The target was a response regulatory domain-containing protein from Pseudomonas, and the sequence used may cover only one of its domains. The site comprised a helical surface with neighboring loops and a short stretch of strand, and the binder was an antibody Fv.

Target sequence: MLDKRLRILIADASAKQCAGITRLLNGLGYFRVAAVPSFRELATLTHYSCEPFDNFDLLLLSGELAFAAGVDAGAFCLGNPQIRHALIYGGRTEQALPVLLGAPALQQVLWVRRATAEILQRFIAHITPRPAKEDG

Starting design: VH: QVQLVQSGAEVKKPGSSVKVSCKASGYTFSKYFLHWVRQAPGQGLEWMGEILPDVGYIDYNQRFKGRVTITADESTSTAYMELSSLRSEDTAVYYCARLSTRKLGAFDIWGQGTLVTVSS VL: DIVMTQTPLSLSVTPGQPASISCRSSQSLLRAGGRTYLHWYLQKPGQSPQLLIYEVSNRASGVPDRFSGSGSGTDFTLKISRVEAEDVGVYYCMQRSPYTTTFGQGTKLEIK

Predicted structure:
């Protein structure tokens, strides 16, 4: 069961890419989507002491944006308690993808080559807990 | 108590460099953006650049790129701004300021300012 | 760069009277999540700037309620409902965009 109220933040310097990913998410029924074009705005919105700060459930982070800022995308996501789950896309041209990082059931960080509708849907399903009150 | 304490006033000759320090206390230095802002005599405020120490992110106002270097030393909770190839137009008070995390994108704490005078 | 233009550049106000300062940006300041990073600072004579209003309309801690901010998009206003002697100084608007931070030119407020 997918929670359509999921709050999603896209961090990507390309306005075209942000619009494209937003359209993919809207097509999947996710409309609580915001986009930021720079690391300075991402860091501002995800600071650990954010009250009354908006929490985001899922960060979609361009690896190229992090690289241009001189920031290790995986380390940023894993070391930031305000980032529950993250999907990092692109920016690693020679590494095997996908790579799943983080602690199971608490935080998941997935690294992929592209943020396709199929990958977004599967990852969102993976990070969304299923109610398990019944046996059999 | 949250404070930013800057180094003392300096007098410099054209063509030289100046390095201003800004020592932070009372908060987790590495977790906050720290900015540099200058003010020429009788003039307004001009943003120079920023650093986020724990992730090593640094950015500069394009007007100063190539002449300004911003660094931080986490072990002493101190930021530095170095301005090279000084001109008389660089005479100004230089401020450091902390970016608030609760007052989104505002500078909530300012240093006392450092007067740098560039004269022949 | 986003240019911030303040008007007027100088105000002389009788104590107890209202004051209003305009700040216009060369581009919309509307950002992600409907946020607008437009702030106001007061620099009293001989002091460092101090935060007055953050995110268009929110008063910083300790700022009297005679100060108010409003606006959206490219047009913003700081109002003082009744000017007091302690309000003298230079008022600056500031924007924080995804790539730059810029200040208005400043508005000097004096008491008649």
């Amino acid at each position: 069961m997918l929670d359509k109220r999921l709050r999603i933040l896209i961090a990507d310097a390309s306005a075209k890419q942000c619009a494209g990913i937003t359209r993919l998410l809207n097509g999947l029924g996710y409309f609580r989507v915001a986009a930021v074009p720079s690391f300075r705005e991402l860091a501002t919105l995800t600071h650990y002491s954010c009250e009354p700060f908006d929490n985001f459930d899922l960060l979609l982070l361009s690896g190229e944006l992090a690289f241009a800022a001189g920031v290790d995308a995986g380390a940023f996501c894993l070391g930031n308690p305000q980032i529950r789950h993250a999907l990092i896309y692109g920016g690693r041209t020679e590494q095997a993808l996908p790579v799943l990082l983080g602690a199971p059931a608490l935080q998941q960080v997935l690294w992929v080559r592209r943020a396709t509708a199929e990958i977004l849907q599967r990852f969102i399903a993976h990070i969304t807990p299923r109610p398990a009150k019944e046996d059999g | 108590q949250v404070q930013l304490v800057q180094s003392g006033a300096e007098v410099k000759k054209p063509g030289s460099s100046v390095k201003v320090s800004c020592k932070a206390s009372g908060y987790t230095f590495s977790k906050y953006f720290l900015h540099w802002v200058r003010q020429a005599p009788g003039q307004g405020l001009e943003w120079m650049g920023e650093i986020l120490p724990d992730v090593g992110y640094i950015d500069y106002n394009q007007r100063f790129k190539g002449r300004v270097t911003i660094t931080a030393d986490e072990s002493t909770s101190t930021a530095y701004m170095e301005l090279s190839s000084l001109r008389s137009e660089d005479t100004a008070v230089y401020y450091c300021a902390r970016l608030s995390t609760r007052k989104l994108g505002a500078f909530d704490i300012w240093g006392q300012g450092t007067l740098v005078t560039v004269s022949s | 760069d986003i240019v911030m233009t303040q008007t007027p550049l100088s105000l002389s106000v009788t104590p107890g009277q209202p004051a209003s300062i305009s700040c216009r940006s060369s581009q919309s300041l509307l950002r992600a999540g409907g946020r607008t990073y437009l702030h106001w600072y007061l620099q009293k004579p001989g002091q460092s700037p101090q935060l007055l209003i953050y995110e268009v309309s929110n008063r910083a801690s300790g700022v009297p309620d005679r100060f108010s901010g409003s606006g959206s998009g490219t047009d913003f206003t700081l109002k003082i409902s009744r000017v007091e002697a302690e309000d003298v100084g230079v008022y600056y608007c500031m924007q924080r965009s995804p790539y730059t931070t810029t200040f208005g030119q400043g508005t000097k407020l004096e008491i008649k």

All structures and changes in binding were computed, and none was checked by experiment. Residues are numbered sequentially along each chain, not by an antibody scheme.

In the starting model, target R40 formed a salt bridge with heavy-chain E50 and hydrogen bonds with light-chain CDR-L3. Heavy-chain V55 and Y57 covered target F39 and V71, while heavy-chain K31 met target H47 and Y48. Each trial made one substitution in the best design up to that point, called the parent.

In trial 1, the heavy-chain L99Q variant showed greatly improved predicted binding. The leucine, in CDR-H3, had made no stable contact with the target, whereas glutamine hydrogen-bonded to target T44. Nearby, heavy-chain D59 gained a salt bridge to target R40, light-chain Y99 gained a backbone hydrogen bond to it, and light-chain Y37 met target E41. Light-chain R96 lost its bond to target T44, and light-chain T101 and heavy-chain Y57 lost contacts with target R40. An amide probably suited the threonine hydroxyl better than a hydrocarbon did, though the wider rearrangement may have contributed. L99Q was carried forward.

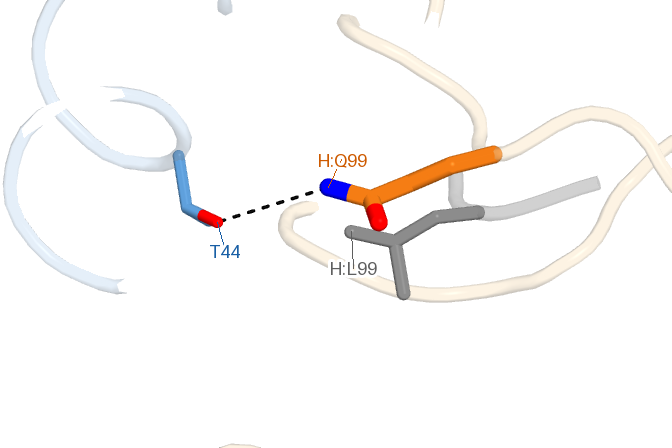
Heavy-chain L99Q beside target T44, with the old side chain in gray, the new one in orange and the target in blue. In every panel, a dashed line is a polar contact in that particular model; the text goes by what most predictions agree on, which may be fewer bonds.

Trial 2, light-chain R96F in CDR-L3, seemed to help binding in the model. The arginine had lain against target R40, bringing like charges together. Phenylalanine kept that packing without the charge and also rested on target T44, so relief of repulsion was a likely reason for the gain. Heavy-chain F33 and Y57 closed against target R40, and heavy-chain T101 gained a hydrogen bond to target S49. The improvement came despite lost salt bridges from heavy-chain D59 to target R40 and from light-chain R35 to target D54, and the loss of the backbone bond between light-chain Y99 and target R40. R96F joined L99Q in the parent.

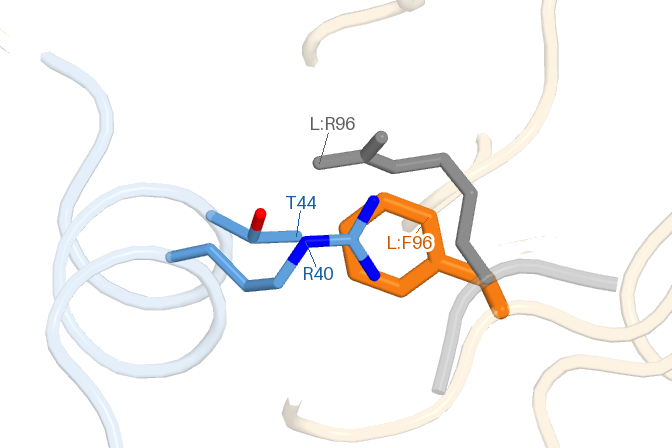
Light-chain R96F with target R40 and T44.

The binder with heavy-chain V55M, in trial 3, was predicted to be comparable to the parent. This CDR-H2 valine already touched target F39 and V71. The longer methionine kept both and reached target F76, while heavy-chain L52 also met target F39. Wider coverage of this hydrophobic patch brought no evident benefit, and valine was retained.

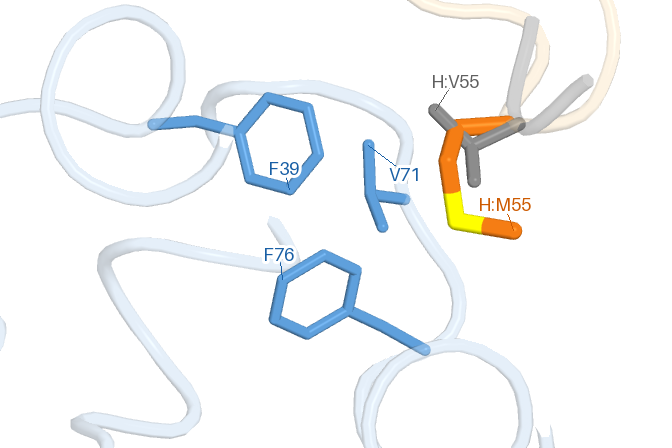
Heavy-chain V55M with target F39, V71 and F76.

In trial 4, heavy-chain F33N appeared unfavorable to predicted binding when placed in the parent. The CDR-H1 phenylalanine had rested against target R40 and A43, but asparagine held no lasting contact. The smaller, polar side chain presumably could not replace the broad nonpolar face that the ring offered the helix. The substitution was dropped.

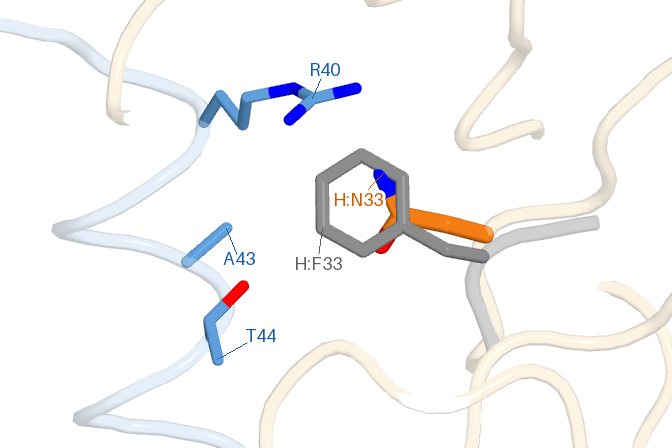
Heavy-chain F33N with target R40, A43 and T44.

Trial 5 examined heavy-chain T101R, and computed binding was essentially unaffected. The CDR-H3 threonine had touched target H47 and hydrogen-bonded to target S49. Arginine lay along target H47, Y48 and S49 and made a backbone hydrogen bond to H47, but the S49 bond disappeared, as did the contact between heavy-chain Y32 and target H47. Gains and losses may have offset each other, and the parent stayed as it was.

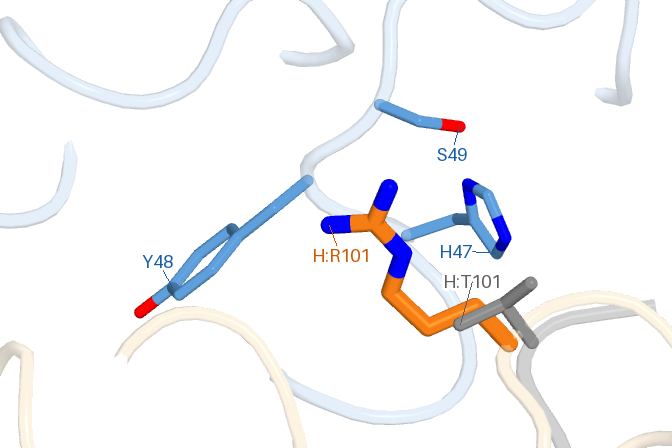
Heavy-chain T101R with target H47, Y48 and S49.

The light-chain Y99V variant of trial 6 showed about the same predicted binding as the parent. In CDR-L3, tyrosine had covered target P37 and S38 and hydrogen-bonded to the backbone of P37. Valine gave these up and only grazed target R40. The contacts did not explain why this loss was tolerated. Tyrosine was kept.

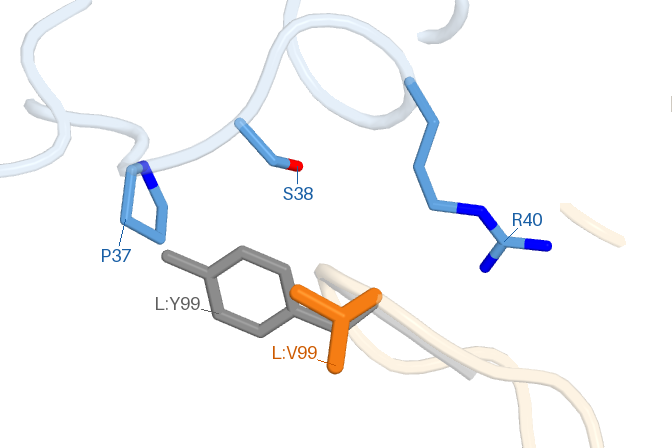
Light-chain Y99V with target P37, S38 and R40.

Trial 7, light-chain G33Y, seemed not to matter for modelled binding. The CDR-L1 glycine had no persistent partner, while tyrosine reached target A34 and F56. There was apparently room for a ring at this edge of the site, but little reward for placing one there, and it was not adopted.

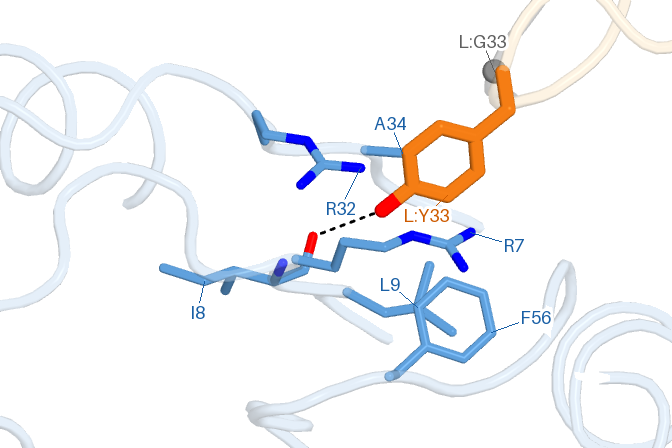
Light-chain G33Y with target A34, F56 and neighboring residues.

In trial 8, the binder with heavy-chain H35E was predicted to be weaker than the parent. Both histidine and glutamate at this CDR-H1 position only brushed target R40, so the new charge gained no salt bridge. Heavy-chain F33 also lost its packing against that arginine. A carboxylate without a close partner may have been costly to remove from water, or may have disturbed the neighboring ring. Histidine stayed.

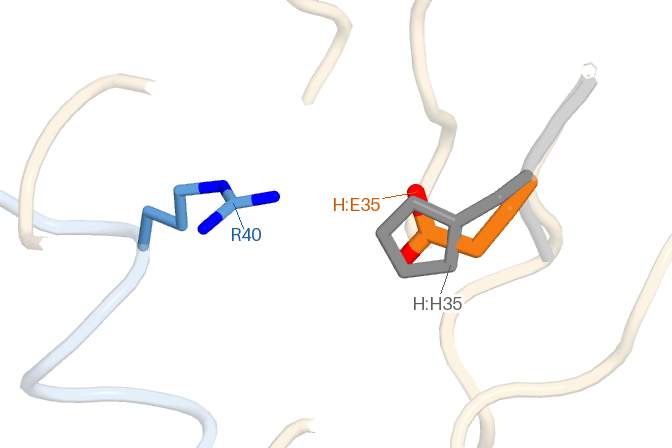
Heavy-chain H35E with target R40.

Placed in the parent in trial 9, light-chain Y99F appeared inconsequential for predicted binding. Phenylalanine preserved the packing against target P37 and S38 but lost the hydrogen bond to the P37 backbone, and heavy-chain L52 gained contact with target F39. Together with the valine result, this suggested that neither the hydroxyl nor the ring was essential here. The parent was unchanged.

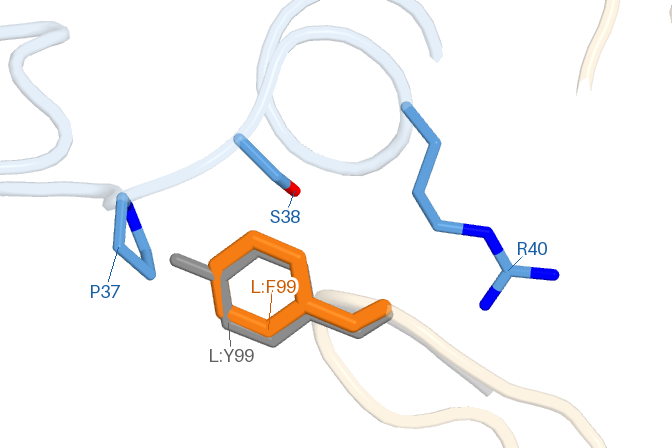
Light-chain Y99F with target P37, S38 and R40.

Trial 10 examined heavy-chain T101P, which left computed binding about where it was. Proline remained against target H47 but, lacking a hydroxyl, made no hydrogen bond to target S49. No new contact replaced that bond, which implied that it had contributed little. Proline was not carried forward.

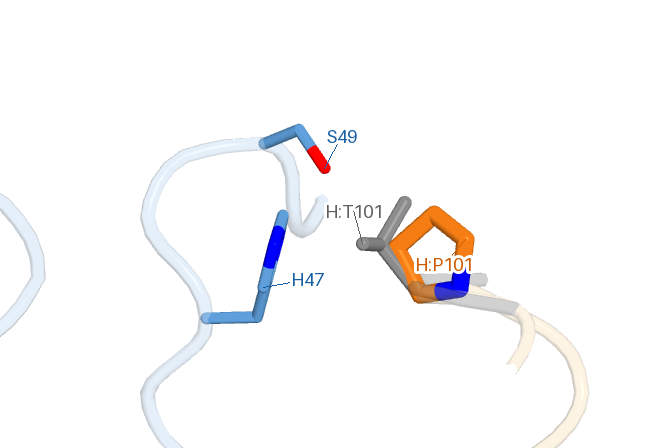
Heavy-chain T101P with target H47 and S49.

In trial 11, the heavy-chain E50Y variant showed sharply reduced predicted binding. The CDR-H2 glutamate had both packed against target R40 and formed a salt bridge with it, whereas tyrosine kept only the packing. Loss of the countercharge to an arginine so closely surrounded by the binder was the likeliest cause, although the bulk of the ring may have added to the penalty. Glutamate was retained.

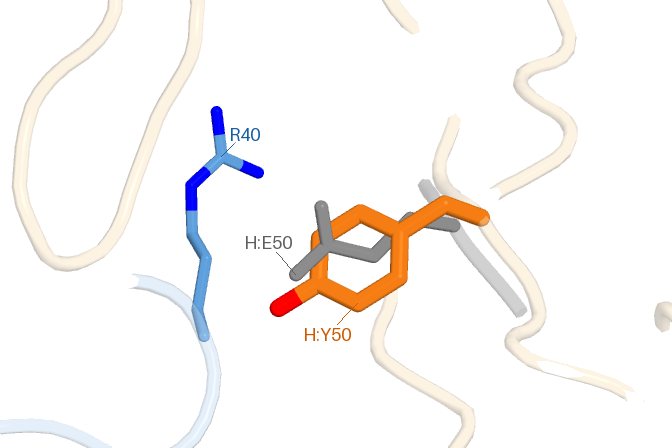
Heavy-chain E50Y with target R40.

Trial 12, heavy-chain T101Y, seemed to make no real difference to modelled binding. Tyrosine kept the contact with target H47, gave up the hydrogen bond to target S49 and reached target C50. Heavy-chain L52 and V55 also gained contacts with target F39 and F76, respectively. Threonine, arginine, proline and tyrosine had all touched target H47 and fared alike, pointing to a permissive position. Threonine stayed in the parent.

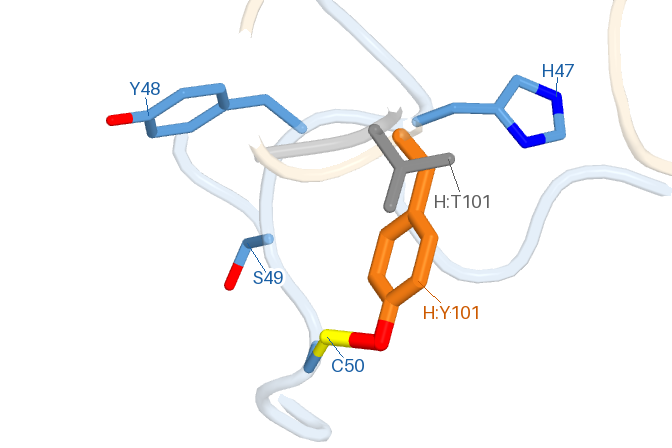
Heavy-chain T101Y with target H47, Y48, S49 and C50.

The binder with light-chain T100E, in trial 13, was computed to be on a par with the parent. Either residue at this CDR-L3 position made a backbone hydrogen bond to target R40, and glutamate added no salt bridge. An interaction made through the main chain would be expected to depend little on the side chain. The substitution was not kept.

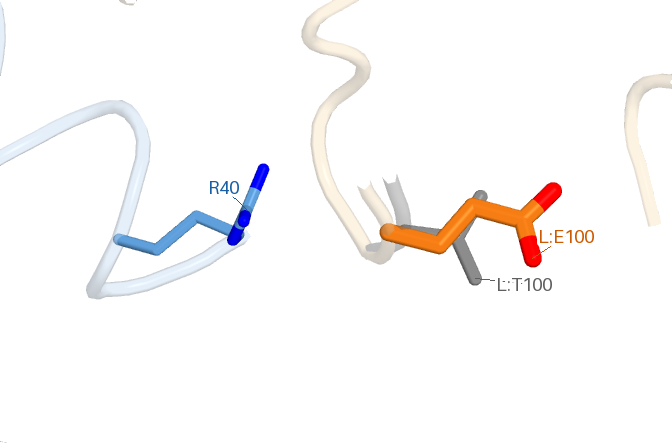
Light-chain T100E with target R40.

In trial 14, heavy-chain Y57S appeared to work against predicted binding. The CDR-H2 tyrosine had spanned target F39, R40, A69 and V71, while serine reached only F39. The ring probably mattered because it covered the hydrophobic patch and the adjoining arginine at once, which a short polar side chain could not do. Tyrosine remained.

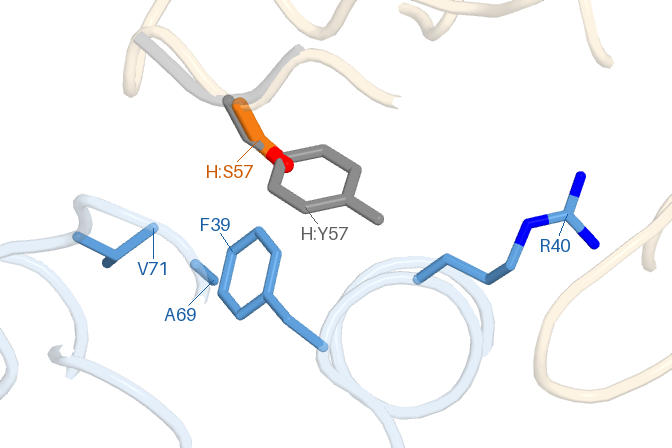
Heavy-chain Y57S with target F39, R40, A69 and V71.

Trial 15 examined light-chain A32Y, and predicted binding was largely unaffected. The CDR-L1 alanine had made only glancing contact with target A34, A35, V36 and E41, and tyrosine settled against target A34. As at neighboring light-chain position 33, added packing on this strand seemed to offer little, and alanine was kept.

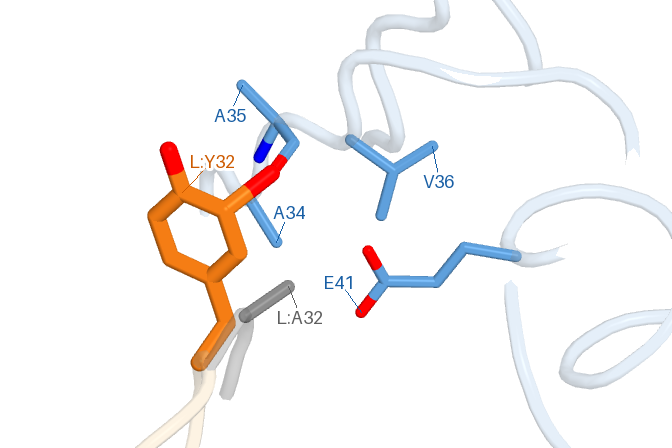
Light-chain A32Y with target A34, A35, V36 and E41.

The best design overall was the variant from trial 2, carrying heavy-chain L99Q and light-chain R96F. It was predicted to bind far better than the starting design, and its interface was modelled with confidence.

Final design: VH: QVQLVQSGAEVKKPGSSVKVSCKASGYTFSKYFLHWVRQAPGQGLEWMGEILPDVGYIDYNQRFKGRVTITADESTSTAYMELSSLRSEDTAVYYCARQSTRKLGAFDIWGQGTLVTVSS VL: DIVMTQTPLSLSVTPGQPASISCRSSQSLLRAGGRTYLHWYLQKPGQSPQLLIYEVSNRASGVPDRFSGSGSGTDFTLKISRVEAEDVGVYYCMQFSPYTTTFGQGTKLEIK

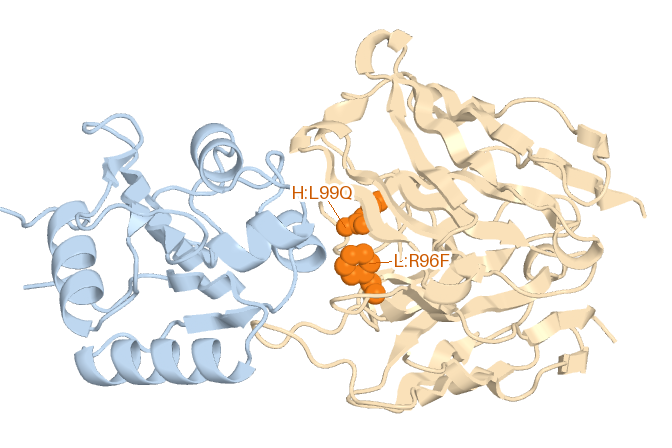
The whole final complex, with the target in pale blue, the binder in pale orange and the side chains of heavy-chain Q99 and light-chain F96 as orange spheres.

The predictions favored a binder organized around target R40 and T44. The arginine was best served by an acidic partner at heavy-chain 50, backbone hydrogen bonds from light-chain 97 and 100, and uncharged aromatic side chains at light-chain 96 and heavy-chain 33 and 57. Target T44 favored a hydrogen-bonding side chain, here glutamine, at heavy-chain 99. The ring at heavy-chain 57 also covered the patch around target F39 and V71, where valine at heavy-chain 55 sufficed. Heavy-chain 101 and light-chain 32, 33, 99 and 100 tolerated the substitutions tried without gaining from them. The predictions argued against removing the salt bridge to target R40, placing a positive charge beside that arginine, putting an acid at heavy-chain 35, or trading the rings at heavy-chain 33 and 57 for small polar side chains.